# Design review: a minibinder for tRNA (adenine22-N1)-methyltransferase

A leucine on a loop between two helices marks one end of this site on the Bacillales tRNA (adenine22-N1)-methyltransferase. From there the surface runs along a serine-bearing helix toward a methionine-glycine loop. The starting binder was a helical protein of 66 residues.

Target sequence: MNLSARLQLIADWLPAGCRFADIGSDHALLPVAAVRSGQAVFAVAGEVNDGPLEAARRQVAEAGETARISVRKGDGLAVITPGEVDVITIAGMGGALISSILDAGQAKLAGVKRLVLQPNVGGEFVRRWLLEHDWYLAEEAILEEDGKIYEVLMAEATADAEARNAELYRERQLAGGRVSLTRELLLMMGPRLTAAPNEVFFKKWKSELRKLEGIRRSVASSTLEASRQKEAELTRLSEQLKEVLACLPKDKQ

Starting binder: MTDEEIAGMSDPAFEAVIDIIDAEGPEDIEEIAEGYKELSEEEREFLIELFDDEELFEMVEKELNK

Structure prediction before any mutation:
Amino acid sequence: MNLSARLQLIADWLPAGCRFADIGSDHALLPVAAVRSGQAVFAVAGEVNDGPLEAARRQVAEAGETARISVRKGDGLAVITPGEVDVITIAGMGGALISSILDAGQAKLAGVKRLVLQPNVGGEFVRRWLLEHDWYLAEEAILEEDGKIYEVLMAEATADAEARNAELYRERQLAGGRVSLTRELLLMMGPRLTAAPNEVFFKKWKSELRKLEGIRRSVASSTLEASRQKEAELTRLSEQLKEVLACLPKDKQ
Amino acid sequence: MTDEEIAGMSDPAFEAVIDIIDAEGPEDIEEIAEGYKELSEEEREFLIELFDDEELFEMVEKELNK
């Protein structure tokens, strides 16, 4: 069984010997791969719908791993009990949904030491949730596979998460102080991704700038007083993003 | 986005766009859903295409059906 590049990266960030829960497990692909490789000793594959649930059960049975992989029906973190796992993975979902799952299931996070999260969009929702709940953002990656761009975030529960995140999200000055990479921009773009941007990062943010211009035009069509203020905000954001992208270090290749 | 799409945006559609732009976390989904239910099917399709965030609108639809 070969994992996609996205799922392989998630697997690579599982600690050796971990117990993990994969929420919305995509036919238990990650649980099966991680258990068969010996990287995980136990996995929960969580599914909310009967179709995906049945597919995950077939996958686990065909792999001969029913003793080490528990396939469970449930919404989000309802599939686990506190202290049962060391790691939670949530992938292939929008950032708003990932944040909602974590928020609703906070009681289930007891004993969890690591979150490996792959938002399809809206990574800012996830970064903000992690920051607000004192999860240290230890790693970020961005990659392209089959024409889609993915961000993967790894967060750790540590006693000094607040202090480490404060340093990580500290406003940065670029171009000799002419351009500020603010806390809000770091939440949006990724504090580690902006520190070491690759070609995929720039491709994403060029695309996001085009989307932002469309949103700005939509806002500008309204005669409401709030429209003028919001349009000005979107214009400033667009200008900030362009300036940041122009100043960030670029890959020589 | 065409001139026709822009010229026809209602005040409720504008407010829904702003709610989505301003969203910071899961607590904002309920407010987005309240504005979204006031929109026509055409206005909903416009927002979906504008933001290109399938999972966000899936959450909004789930909230509407609670």

All structures and outcomes here are computed predictions, plausible but not verified by measurement. Every swap was made in the binder.

## The target's Arg128 and Ser218 surfaces

The first trial was Glu24→Lys, at a binder loop position that rested against target Arg128. Next to the starting design, the variant was predicted to bind better, and it became the current lead. Lys24 stayed beside Arg128 despite their like charges, so that contact did not explain the gain. A new hydrogen bond from the backbone of binder Phe51 to target Lys211 may have contributed.

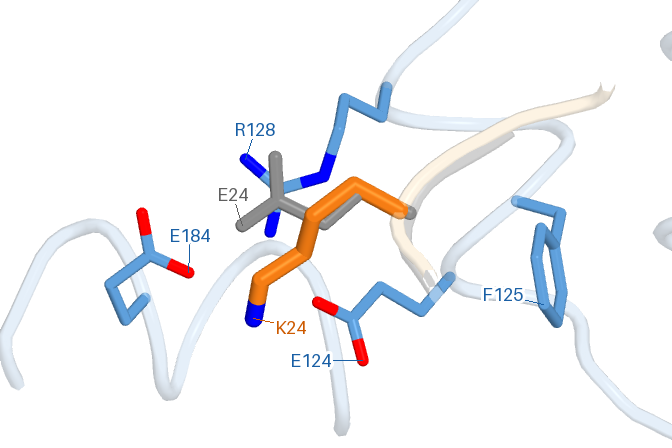
Glu24→Lys near target Glu124, Phe125 and Arg128, with the old side chain gray, the new one orange and target residues blue. The close-ups each come from a single predicted structure, whose polar contacts are dashed; some don't hold up in repeat predictions, and the text doesn't count them.

Phe46→Gln replaced a ring in the binder's fourth helix that only grazed target Ser218. The modelled effect on binding was positive, and the swap was kept. Gln46 made no lasting contact with the target, leaving the cause unclear.

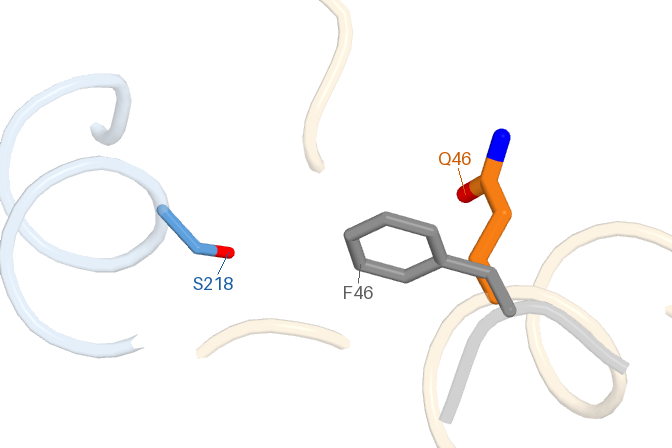
Phe46→Gln beside target Ser218.

## The target's Leu224 and Gly94 loops

The next trial combined Phe14→Gln + Lys24→Met + Glu55→Arg + Met59→Arg. Phe14 had lain against the target's Leu224 loop, Lys24 against its Arg128, Glu55 against its Met93 and Gly94, and Met59 against its Ala96 and Leu97. Predicted affinity went sharply down, and the current lead stood. The variant could not be placed reliably, perhaps because two separate hydrophobic contacts were disrupted at once.

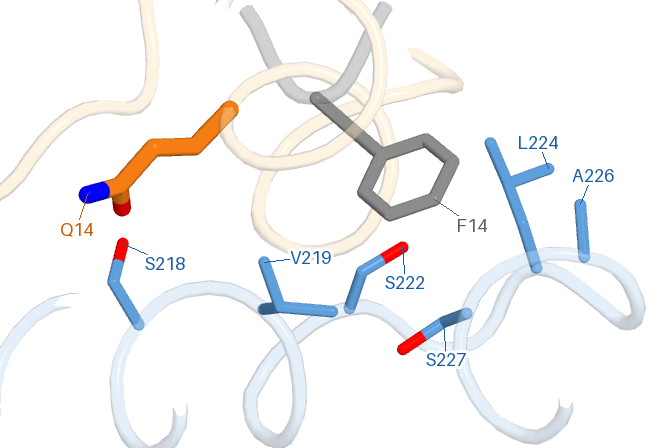
Phe14→Gln, laid onto the earlier design's pose, near target Val219, Ser222 and Leu224.

Glu55→Asp shortened a fifth-helix residue that touched target Met93 and hydrogen-bonded to the backbone of target Gly94. Next to the current lead, this variant was predicted to bind far better, and it took over. Asp55 kept the hydrogen bond and now leaned on target Leu97, although binder Lys62 lost its salt bridge to target Asp75. The shorter acid probably reached the same backbone with less flexibility to give up.

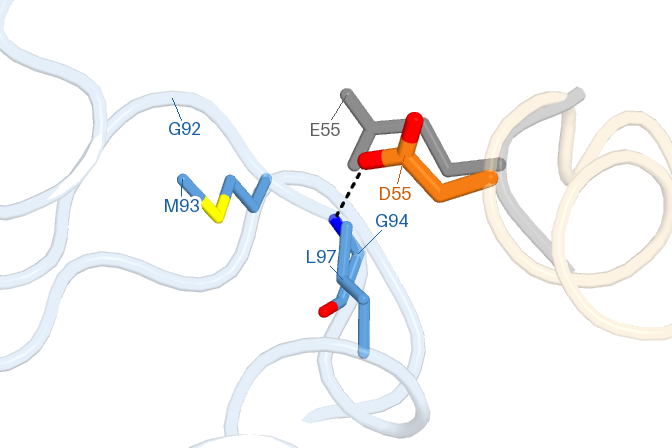
Glu55→Asp beside target Met93, Gly94 and Leu97.

Phe14→Tyr added a hydroxyl to the second-helix ring that sat among target Val219, Ser222, Leu224, Ala226 and Ser227. The computed effect was neutral, and the swap was not adopted. Tyr14 retained target Ser222, Leu224 and Ser227, while binder Asp3 lost a salt bridge to target Arg217. The surface apparently accepted either ring.

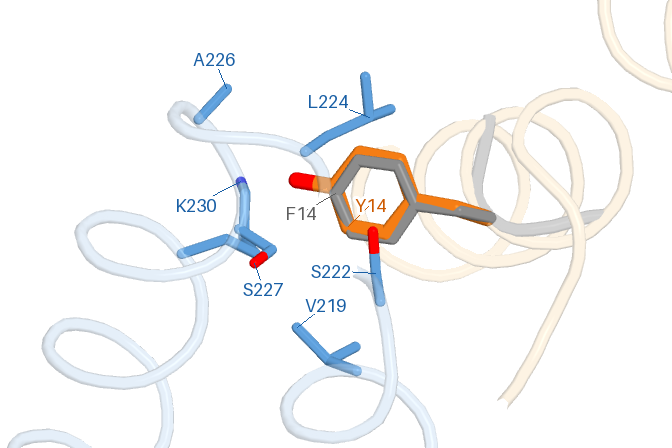
Phe14→Tyr among target Val219, Ser222, Leu224 and Ser227.

## The target's Ser218 helix and Ser100 patch

Ile6→Phe enlarged a first-helix residue that contacted target Ser218. Predicted affinity stayed about flat, so the current lead was retained. The ring lay against target Arg217 instead, seemingly trading one contact for a comparable one.

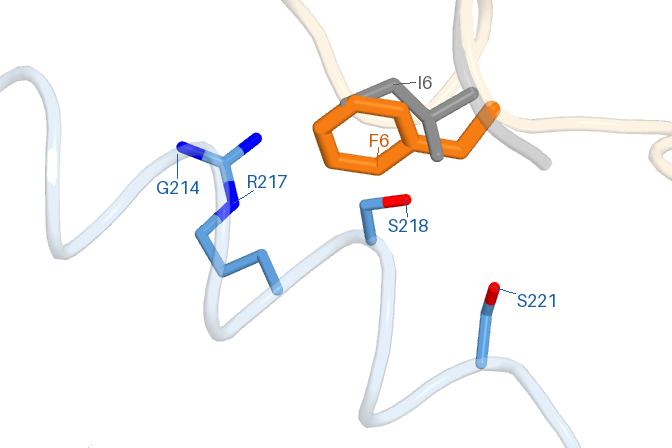
Ile6→Phe near target Arg217 and Ser218.

Asp11→Ile + Gly25→Leu + Pro26→Leu + Leu50→Asn came next. Asp11 had touched the target's Leu224, Gly25 had brushed its Phe125, Pro26 had sat on its Ser99, Ser100 and Asp103, and Leu50 had covered its Ile215 and Ser218. Against the current lead, the variant was predicted to bind far worse and was dropped. No dependable binding arrangement emerged. Replacing glycine and proline may have distorted the turn into the binder's third helix, and asparagine is a poor substitute for a packed leucine, but neither effect was isolated.

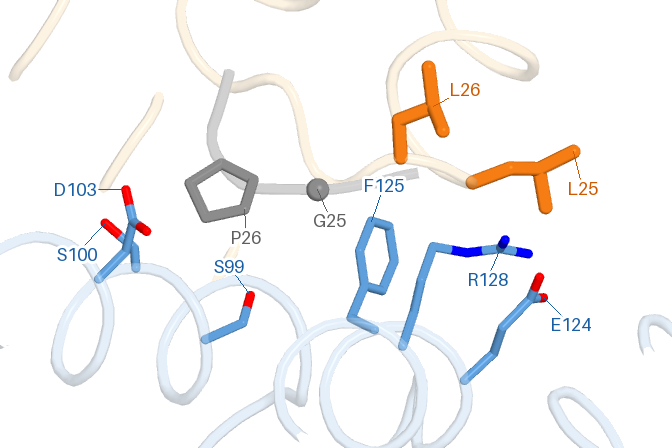
Gly25→Leu + Pro26→Leu, laid onto the earlier design's pose, near target Ser99, Ser100, Asp103 and Phe125.

Met9→Phe changed a binder loop residue resting on target Ser218. The effect on modelled binding was neutral, and the current lead stayed. Phe9 only skimmed that serine, while binder Ile18 gained contact with target Ala226, possibly offsetting the loss.

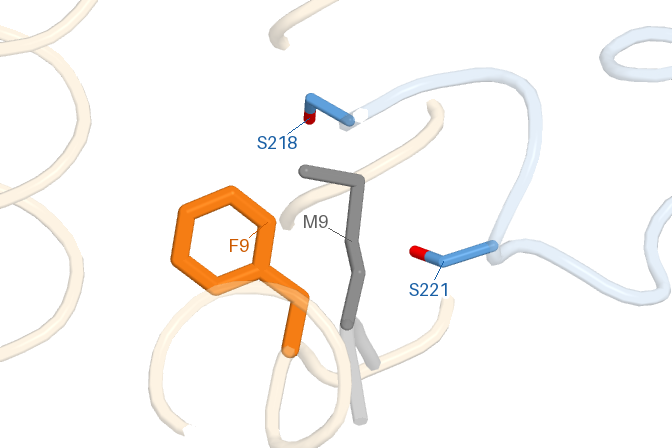
Met9→Phe beside target Ser218 and Ser221.

## In and around the binder's second helix

Ala23→Pro altered the loop just after the second helix, where alanine touched target Phe125. Predicted affinity fell steeply, and the swap was discarded. Pro23 reached target Glu124 and Phe125 and made a backbone hydrogen bond to target Arg128. However, the binder shifted, pulling its Ile6, Phe14 and Ile21 off target Ser218, Ser222 and Ile215, respectively. Proline's restricted backbone probably forced a placement that cost more than the new contacts returned.

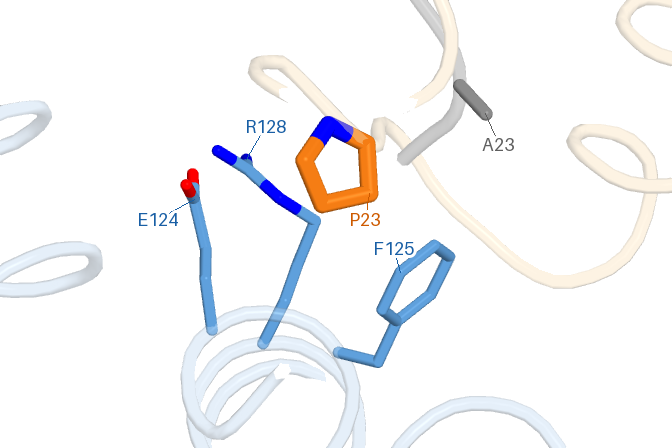
Ala23→Pro near target Glu124, Phe125 and Arg128.

Val17→Ala trimmed a second-helix residue in marginal contact with target Val219. Compared with the current lead, the variant was expected to bind worse and was not kept. Ala17 had no stable partner, and binder Ile6, Phe14 and Pro26 lost contacts. Valine may have helped seat its neighbours despite touching little itself.

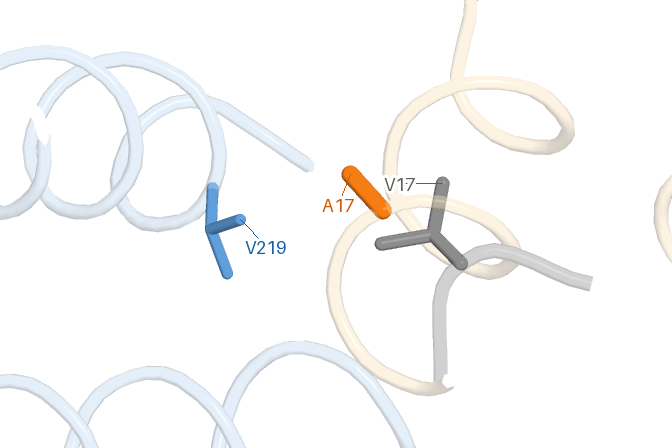
Val17→Ala opposite target Val219.

Another trial joined Asp11→Phe + Asp52→Arg + Leu56→Glu + Met59→Gln. Asp11 had met the target's Leu224 and Met59 its Ala96 and Leu97, while Asp52 had lightly touched its Val121 and Lys211, and Leu56 its Ala96. The predicted effect was strongly negative, and none of the swaps was kept. The complex had no trustworthy geometry. Putting polar groups against the target's nonpolar Ala96 and Leu97 was one plausible cause.

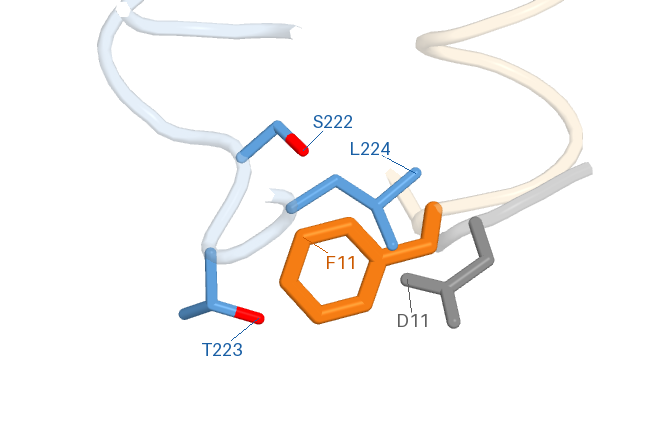
Asp11→Phe, laid onto the earlier design's pose, near target Ser222, Thr223 and Leu224.

Ile6→Phe + Met9→Phe + Phe14→Tyr + Ile21→Ala revisited three individually neutral swaps and added a fourth. Ile6 and Met9 had contacted the target's Ser218, Phe14 its Leu224 loop, and Ile21 its Ile215 and Leu234. Next to the current lead, the variant was predicted to bind better, and all four swaps were carried forward. Phe6 spanned target Arg217 and Ser218, Tyr14 lay on target Ser218, Val219 and Ser222, and Ala21 scarcely reached target Ile215. Binder Glu15, Val17 and Ile18 gained contacts with target Leu224, Val219 and Ala226, respectively. The smaller residue 21 may have let the helix settle alongside the new rings, but it was never tested alone.

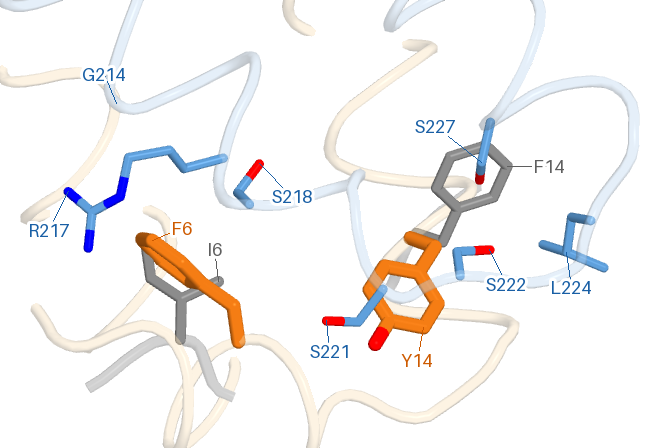
Phe14→Tyr + Ile6→Phe along target Arg217, Ser218, Ser222 and Leu224.

Ala7→Val + Phe9→Met + Val17→Ala + Asp22→Tyr followed. Ala7 and Phe9 had grazed the target's Ser221 and Ser218, Val17 had rested on its Val219, and Asp22 had formed a salt bridge with its Lys230. Computed affinity dropped sharply, leaving the current lead in place. Tyr22 hydrogen-bonded to the backbone of target Glu233 and Leu234, and the binder moved, drawing Phe6 off target Arg217 and Ser218. Losing both the valine and Asp22's salt bridge may have unseated the second helix.

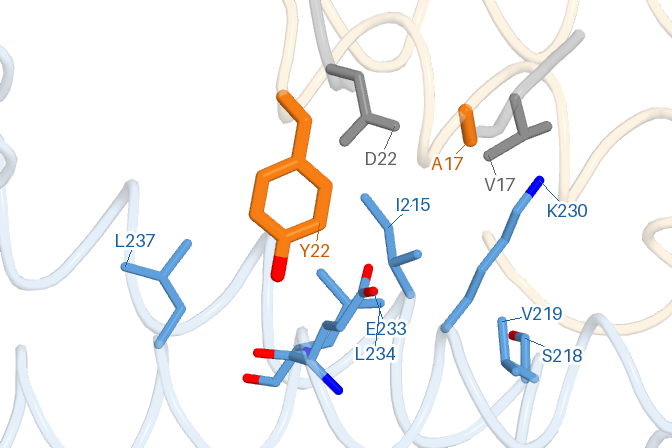
Asp22→Tyr + Val17→Ala near target Val219, Lys230, Glu233 and Leu234.

## The target's Gly94 loop and Arg217 edge

Asp55→Tyr replaced the acid that bonded to the target's Gly94 backbone and touched its Leu97. The modelled effect on binding was strongly negative, and aspartate stayed. Tyr55 hydrogen-bonded to the backbone of target Gly92 and covered target Met93, Gly94 and Leu97, but distant binder residues Phe6, Tyr14 and Glu15 each lost a contact. The ring was probably too bulky to fit without disturbing the other end of the interface.

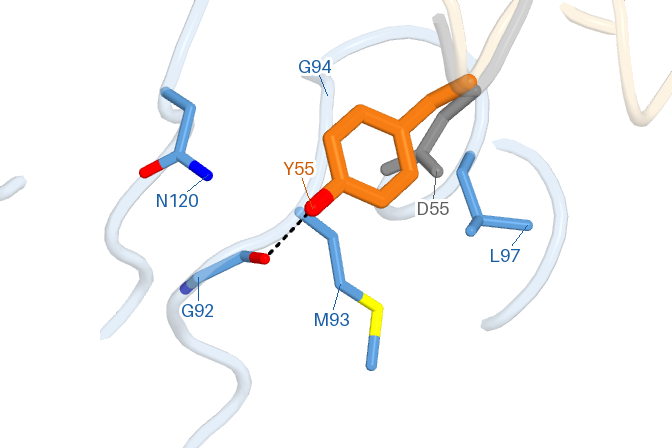
Asp55→Tyr against target Gly92, Met93, Gly94 and Leu97.

Met1→Phe + Asp3→Ser + Asp11→Glu + Pro26→Ile changed two partners of target Arg217, which hydrogen-bonded to the Met1 backbone and formed a salt bridge with Asp3. Asp11 had touched the target's Leu224, and Pro26 its Ser100 patch. Predicted affinity went far down, and the variant was set aside. It had no reliable placement to interpret, though the missing salt bridge and proline were both possible causes.

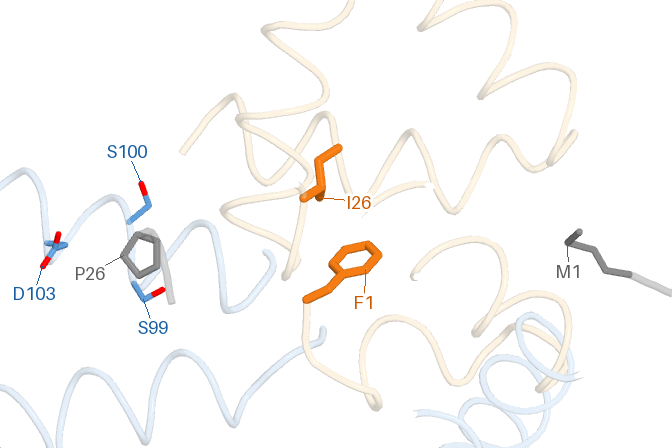
Met1→Phe + Pro26→Ile, laid onto the earlier design's pose, with target Ser99, Ser100 and Asp103.

## The whole interface

The best design carried Ile6→Phe + Met9→Phe + Phe14→Tyr + Ile21→Ala + Glu24→Lys + Phe46→Gln + Glu55→Asp and was predicted to bind far better than the start.

Final binder: MTDEEFAGFSDPAYEAVIDIADAKGPEDIEEIAEGYKELSEEEREQLIELFDDEDLFEMVEKELNK

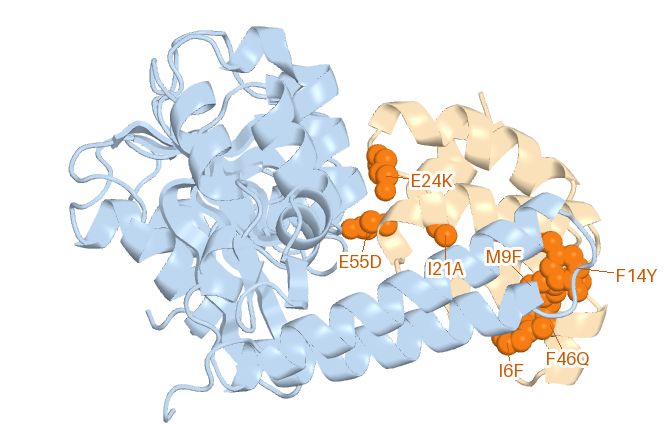
The final complex, with the target pale blue, the binder pale orange and side chains that differ from the start as orange spheres.

The predictions favored a short acid at binder position 55, bonded to the target's Gly94 backbone, with nonpolar residues at 56 and 59 covering the target's Ala96 and Leu97. Along the target's Ser218 helix and Leu224 loop, they favored an aromatic ring at 14 and valine at 17, with Phe6, Phe9, Tyr14 and Ala21 helping as a set. Glutamine was preferred to phenylalanine at 46, and lysine to glutamate at 24, where it ultimately paired with target Glu124. Binder Asp3, Asp22 and Lys62 supplied salt bridges to target Arg217, Lys230 and Asp75, though none was tested alone.

The predictions disfavored bulk at 55, proline at 23 and alanine at 17. Every combination that replaced binder Pro26 or Met59 also fared far worse, which argued for keeping both until single swaps can test them.